# Designing a nanobody against a NIPSNAP family protein

The target is a NIPSNAP family protein from Paraburkholderia.

Target sequence: MIYELRQYTPNPEKESIMRERFLKTLPLFEKHGLTLVFATNPVEDPRQLWYVLSFESEPARVAAWAAFLADPEWLEIKKQSEVGGPVLQEIKKSILAGDSAVAEALAASK

Starting nanobody, numbered sequentially along the chain: QVQLQESGGGLVQAGGSLRLSCAASGSTFNIDYMGWYRQAPGKQREFVAISVETATAYAGSVKGRFTISRDNAKNTVYLQMNSLEPEDTAVYYCNVFAHYRDYWGQGTQVTVSA

Co-folded model of the target and the binder:
């Protein structure tokens, strides 16, 4: 199991468009195996959108992204959202793996 | 700023092959994904192929006939098109996502005659 943390910073005046686009994107994430774990806004900057995806493996992660980015529905959603210009100022992403020793210890304590 | 230069288009008979190239230049660090799209006259632009790191995906109409590949050292993406048919006739566009936005080439014409 691996995770991908994504941290979006919207361009000025694009906060609502970013959130609306994200909500429209969720069915396509599910369709292509991008499993949403949670999504939130940081307290110190609630304009940002932070979310975590989970994947079974690195090959599954890159395949899921390729399939999602190829989806004509995503292409149309992105095109419509960016009529007034780019929505995002910055994307940070981090690929995260669990410490299997820690995970096994936590499971055993139950 | 990223600039894209497509090449390799042209006229070919049905059943033939072409190889398209798209070289990216300028600020080419951190290219996220690269792909190919096409637009026939009077139709909407449609997806053809995409490369995300080591993974690829294809439109159903070209799967098995077209192959996308990358040369990261040259910041170049290729589209090998085999078993071409007249319905593949279109302007082919290179797409690169970098610096939080899409970049598009000006397109290269592919014409497949019966």
């Amino acid at each position: 199991m691996i995770y991908e943390l994504r941290q979006y910073t919207p361009n000025p005046e694009k906060e609502s468009i970013m959130r609306e686009r994200f909500l429209k994107t969720l069915p396509l994430f599910e369709k292509h195996g991008l499993t949403l774990v949670f999504a939130t806004n940081p307290v110190e900057d609630p304009r940002q959108l932070w979310y975590v995806l989970s994947f079974e493996s690195e090959p599954a992660r890159v395949a899921a992204w390729a399939a999602f980015l190829a989806d004509p529905e995503w292409l149309e959603i992105k095109k419509q959202s960016e009529v007034g210009g780019p929505v995002l100022q910055e994307i940070k992403k981090s690929i995260l793996a669990g410490d299997s020793a820690v995970a096994e210890a936590l499971a055993a304590s139950k | 700023q990223v600039q894209l230069q497509e090449s390799g288009g042209g006229l070919v008979q049905a059943g033939g092959s072409l190889r398209l190239s798209c070289a990216a230049s300028g600020s080419t660090f951190n290219i996220d994904y690269m792909g190919w799209y096409r637009q026939a006259p009077g139709k909407q632009r449609e997806f053809v192929a995409i490369s995300v790191e080591t993974a690829t995906a294809y439109a159903g109409s070209v799967k098995g006939r077209f192959t996308i590949s990358r040369d990261n050292a040259k910041n170049t993406v290729y589209l090998q098109m085999n078993s071409l048919e007249p319905e593949d006739t279109a302007v082919y566009y290179c797409n690169v996502f970098a610096h939080y936005r899409d970049y598009w080439g000006q397109g290269t014409q592919v014409t497949v005659s019966a």

All structures and binding effects described here come from computation, not from measurement.

## 1. What does Y100->F do in CDR3?

The starting design is our first reference. Its Y100 rests against the target's strand residues Q89, E90 and I91, and this replacement removes the ring's hydroxyl.

Prediction: Affinity is computed to be lower. The mutant has no reliable pose, and the original contacts do not explain why so small a change matters.

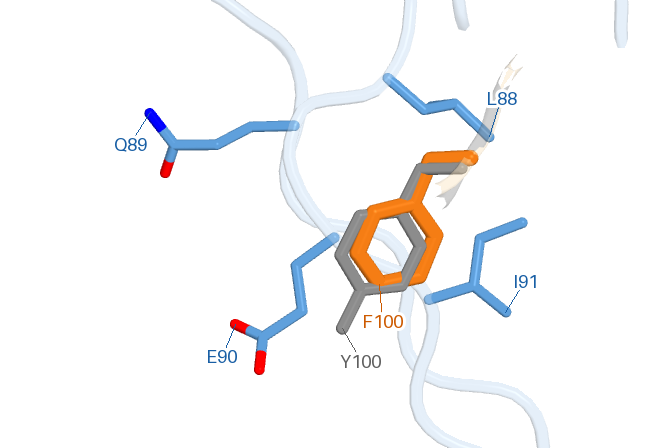
Y100->F beside target L88, Q89, E90 and I91, with the old side chain gray, the new one orange and target residues blue. The close-ups each come from a single predicted structure, whose polar contacts are dashed; the text follows the consensus of the predictions, so the two can differ.

## 2. How does F97->W fare?

The binder's F97, also in CDR3, lies against target I91. Tryptophan offers a larger ring system.

Prediction: The replacement is computed to be unfavorable, and the binding geometry becomes uncertain. The indole may be too bulky for this spot.

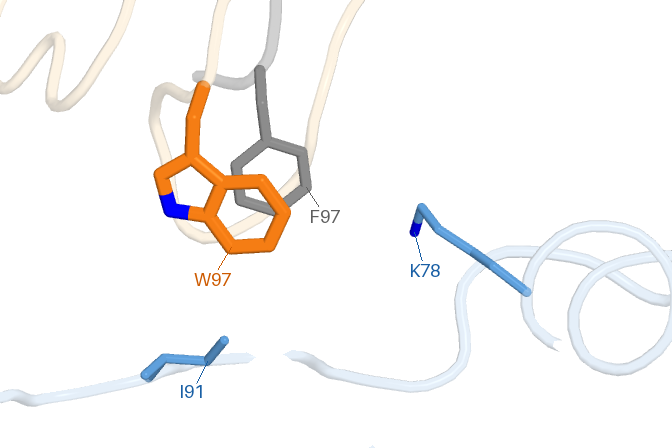
F97->W with target K78 and I91.

## 3. What happens with V52->T?

V52 in the binder's CDR2 packs against W65 and A66 on a target helix. Threonine keeps the shape but trades a methyl for a hydroxyl.

Prediction: The mutant has lower predicted affinity and no dependable pose. A polar group is probably a poor match for this nonpolar patch.

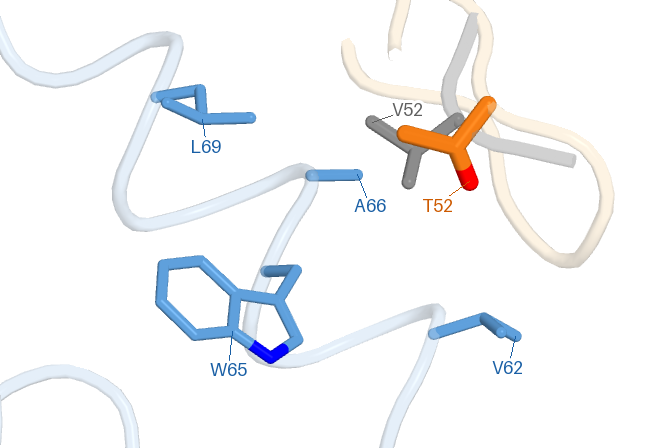
V52->T laid onto the reference pose, with target V62, W65, A66 and L69.

## 4. What do A57->Y and F97->W do together?

The binder's A57, in CDR2, touches target A66, while its F97 touches target I91. Both side chains grow.

Prediction: The pair is computed to be unfavorable, with no clear placement on the target. F97->W is already a predicted loss alone, so this says little about the tyrosine.

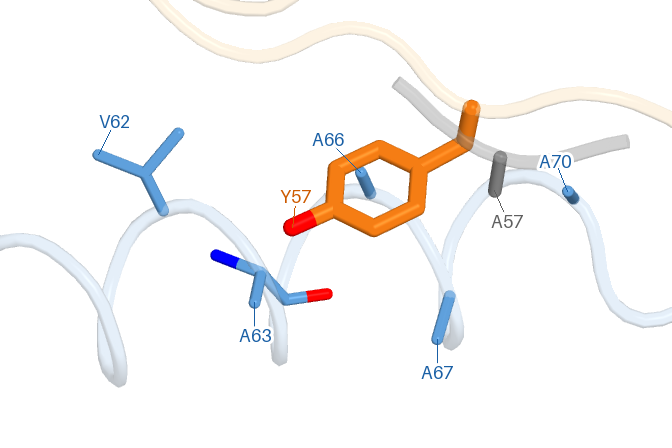
A57->Y with target V62, A63, A66, A67 and A70.

## 5. What about A57->F alone?

This mutant puts a phenyl ring where the binder's alanine methyl meets target A66.

Prediction: Computed affinity is lower, and the pose is unresolved. Position 57 probably sits too close to the helix to hold a ring.

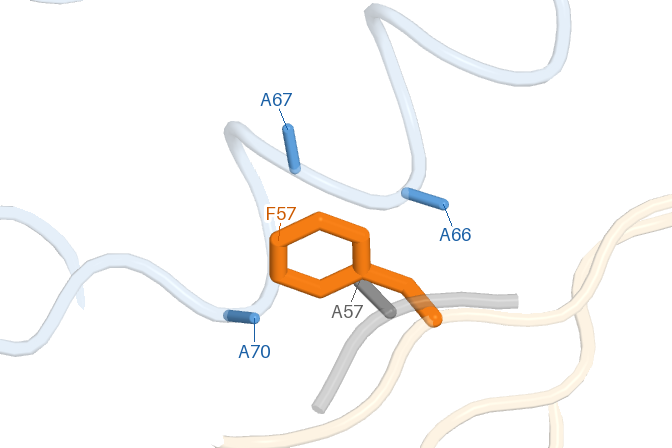
A57->F with target A66, A67 and A70.

## 6. How do E53->T and R101->N affect binding?

The binder's E53, in CDR2, forms a salt bridge with target R61 and packs against V62, but also lies near the negative E58. Its R101, in CDR3, has no consistent partner. Both replacements remove a charge.

Prediction: Predicted affinity is lower, and no trustworthy pose emerges. Giving up the R61 bridge may cost more than escaping E58 saves, though either replacement could be responsible.

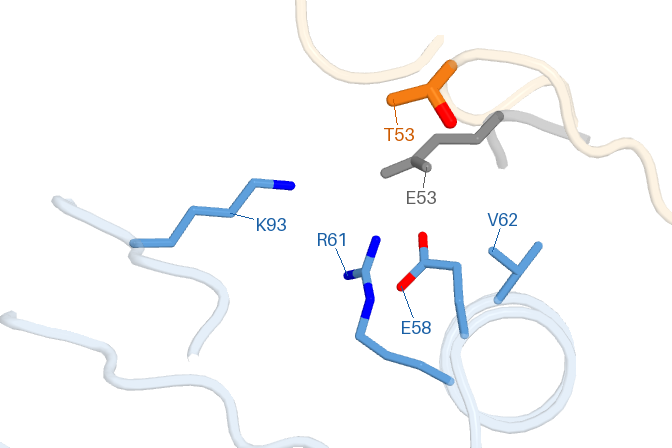
E53->T with target E58, R61, V62 and K93.

## 7. What comes of T56->S with A57->S?

In the binder's CDR2, T56 only grazes target A66, while A57 packs against it. Both become serine.

Prediction: This mutant has higher predicted affinity and becomes the reference. S56 remains marginal, but S57 keeps the packing and adds a hydrogen bond to the backbone of target A66. A small hydroxyl plausibly suits such a close approach to the helix, although the two replacements are not separated here.

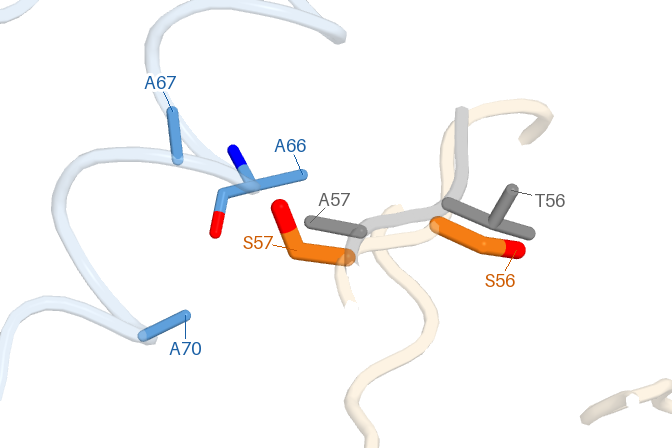
A57->S and T56->S with target A66, A67 and A70.

## 8. What do A55->S and S56->T do?

The binder's A55, in CDR2, sits against target V62 and now gains a hydroxyl. Its S56, which brushes target A66, returns to threonine.

Prediction: The combination is computed to be strongly unfavorable, leaving no reliable pose. Serine may be too polar beside the valine, but the reversal at 56 could contribute too.

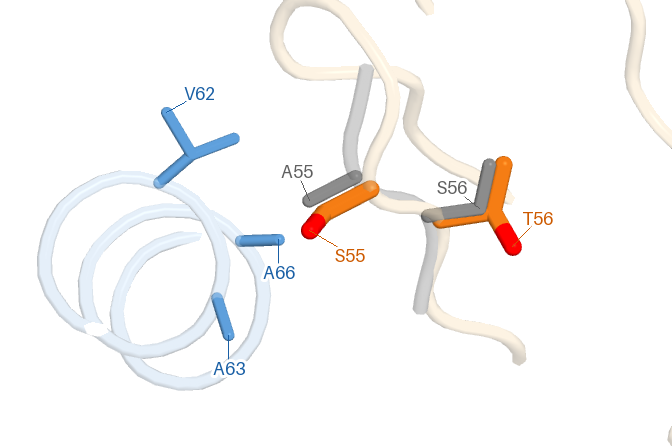
A55->S and S56->T with target V62, A63 and A66.

## 9. How does V52->L with A55->M fare?

The binder's V52 meets target W65 and A66, and its A55 meets V62. Both stay hydrophobic but get longer.

Prediction: Modelled affinity is much lower, and the mutant cannot be placed with confidence. Extra bulk at either position may hold CDR2 away from the helix.

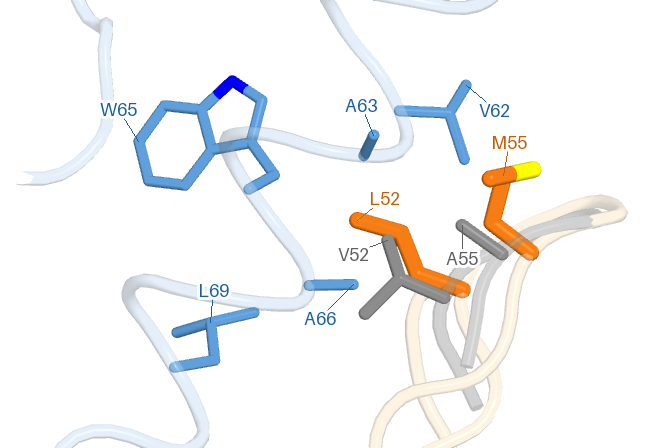
V52->L and A55->M with target V62, A63, W65, A66 and L69.

## 10. What follows from F29->S and F97->Y?

The binder's F29, in CDR1, makes no lasting target contact. In the present reference, its F97 only skims target K78 and I91.

Prediction: The pair is computed to be favorable, and both replacements enter the reference. S29 still has no steady partner, and Y97 touches the same residues just as lightly. Elsewhere, binder R101 now packs against target P86, while binder V52 loses target W65. The fit may have shifted, but these contacts do not reveal which replacement helps or why.

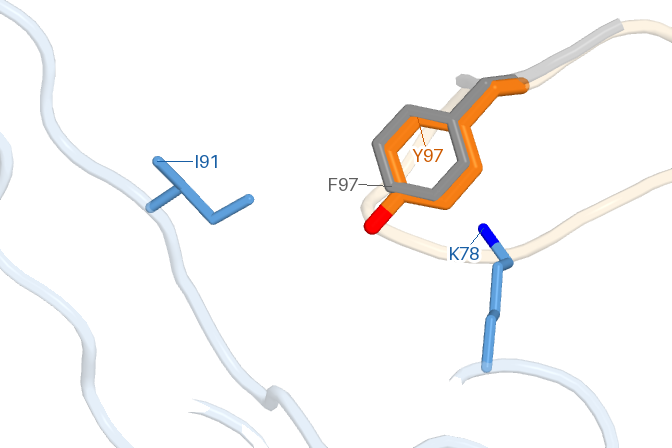
F97->Y with target K78 and I91.

## 11. What is the effect of I50->T plus Y100->H?

The binder's I50, in CDR2, packs against target L69, and its Y100 covers target Q89, E90 and I91. Both become smaller and more polar.

Prediction: Predicted affinity is far lower, with no credible pose. Weaker hydrophobic packing is a reasonable guess, though it cannot be pinned on one site.

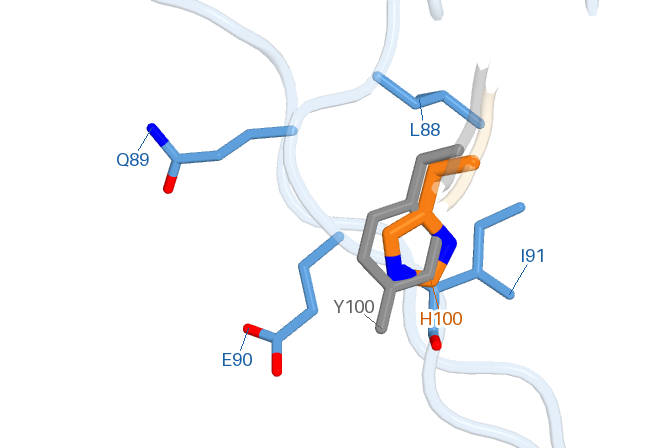
Y100->H with target L88, Q89, E90 and I91.

## 12. What does A55->L do alone?

Leucine replaces the small binder side chain that faces target V62.

Prediction: This single replacement is computed to be highly unfavorable, and the pose is uncertain. Leucine suits valine chemically, so lack of room is the likelier problem, which would also fit the methionine in mutant 9.

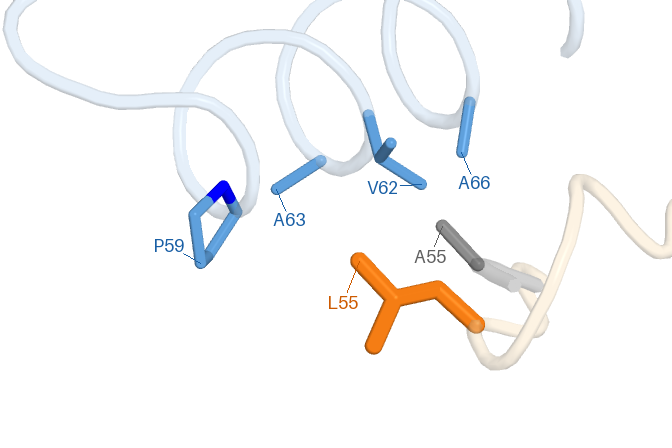
A55->L with target P59, V62, A63 and A66.

## 13. How do E53->D and S57->A play out?

The binder's E53 pairs with target R61, touches V62 and sits near E58. Its S57 packs on target A66 and now hydrogen-bonds to the backbone of both A66 and A67. One replacement shortens the acid, and the other removes the hydroxyl.

Prediction: The mutant's computed affinity is much lower. D53 stays against V62 and near the like-charged E58 but loses the salt bridge, apparently for lack of reach. A57 keeps its packing without the hydrogen bonds. Binder V52 regains target W65, yet the polar losses seem to dominate, in unknown proportions.

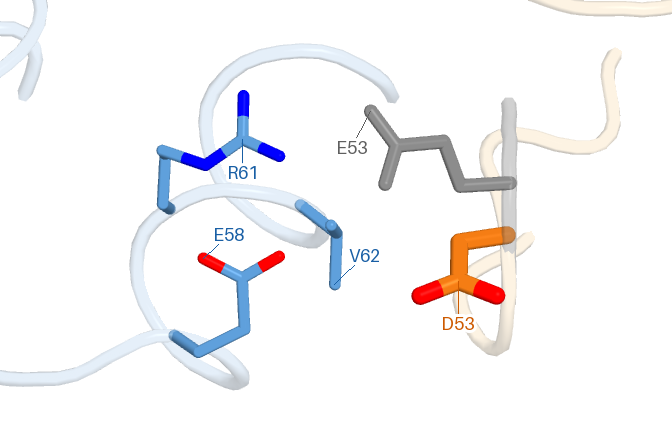
E53->D with target E58, R61 and V62.

## 14. What happens with E53->I and D102->L?

The binder's E53 bridges to target R61 near E58. Similarly, its D102 in CDR3 bridges to target K78 near E82. Both acids become hydrophobic.

Prediction: The change is computed to be very unfavorable, and no convincing pose remains. Neither new side chain can form a salt bridge, which probably outweighs any relief from repulsion.

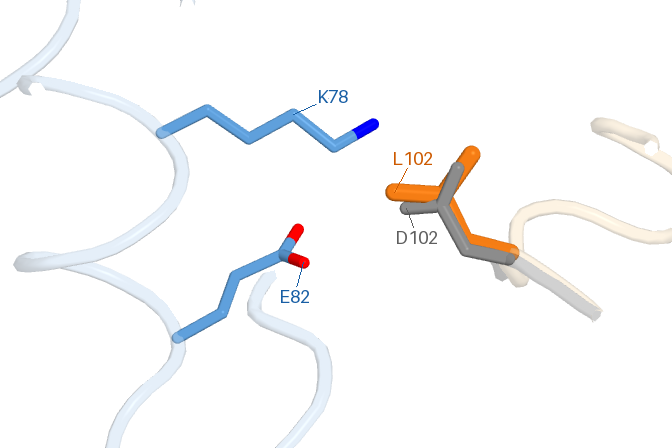
D102->L laid onto the reference pose, with target K78 and E82.

## 15. What does D32->S do in CDR1?

The binder's D32 forms a salt bridge with K93 on a target strand. Serine is polar but uncharged.

Prediction: Predicted affinity is lower. S32 finds no steady target contact, and since this is the only replacement, the missing charge pair is the likely cause.

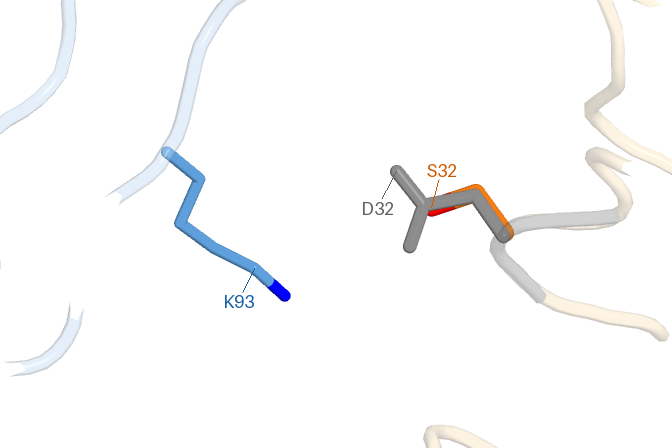
D32->S with target K93.

## 16. How does Y100->V fare?

The binder's Y100 still lies along target Q89, E90 and I91. Valine swaps its ring for a short, branched side chain.

Prediction: Affinity is computed to be higher, making this mutant the reference. V100 keeps those neighbors and adds target L88, while binder V52 recovers its contact with target W65. A compact side chain may settle closer to the strand than the rings tried here. Tyrosine's hydroxyl is evidently dispensable, despite mutant 1.

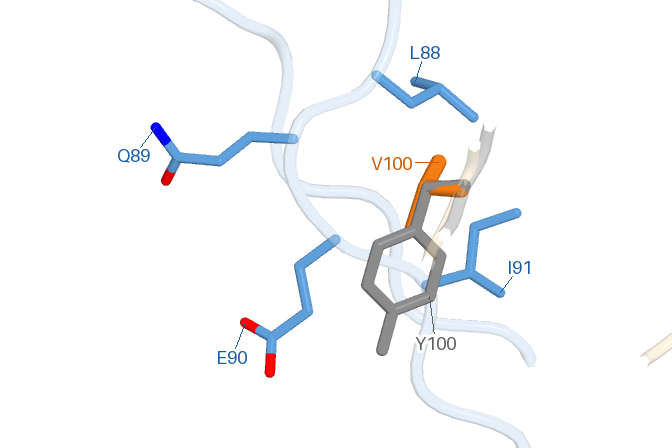
Y100->V with target L88, Q89, E90 and I91.

## 17. What is the effect of S56->I?

The binder's S56 makes only glancing contact with target A66. Isoleucine is larger and hydrophobic.

Prediction: Much lower affinity is predicted. I56 touches A66 no more firmly, while binder V52 loses target W65 and the binder's framework F47 loses target L75. The added bulk may disturb how CDR2 sits, with effects farther along the interface.

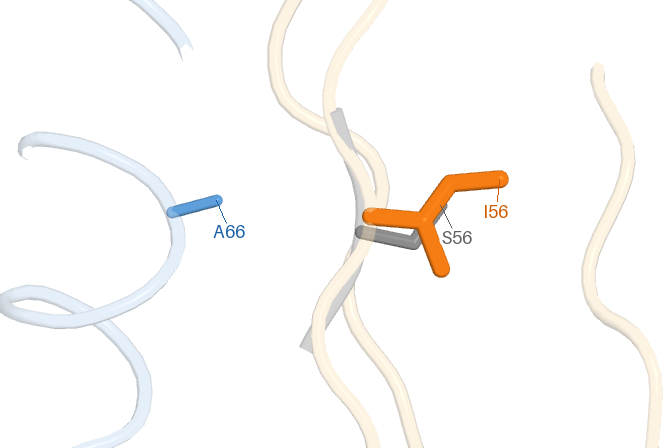
S56->I with target A66.

## What does this target want from a binder?

The best design is mutant 16, carrying F29->S, T56->S, A57->S, F97->Y and Y100->V. Its modelled interface is confident, and its predicted affinity is much higher than the starting design's.

Final sequence: QVQLQESGGGLVQAGGSLRLSCAASGSTSNIDYMGWYRQAPGKQREFVAISVETASSYAGSVKGRFTISRDNAKNTVYLQMNSLEPEDTAVYYCNVYAHVRDYWGQGTQVTVSA

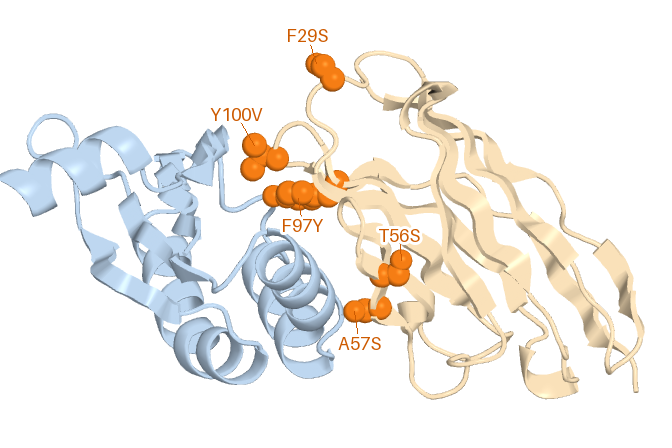
The whole final complex, with the target pale blue, the binder pale orange and side chains that differ from the start as orange spheres.

Along the target's helices, the predictions favor a close, mostly nonpolar fit: binder A55 against V62, V52 against W65 and A66, and I50 against L69. Serines are favored at binder 56 and 57, the latter bonding to the helix backbone. Binder Y33 (packing on L69, bonding to K78) and F47 (packing on A70 and L75) also contribute contacts but were never varied.

At the target's L88 to I91 stretch, the predictions favor a compact valine at binder 100. Beside it, binder R101 packs against target P86 and hydrogen-bonds to the L88 backbone. They also favor keeping the binder's acids, D32 for target K93, E53 for R61 and D102 for K78, although only D32 was tested alone.

The computed results argue against removing those charges, adding bulk at binder 55 or 56, or placing a ring at 57, a polar group at 52 or tryptophan at 97.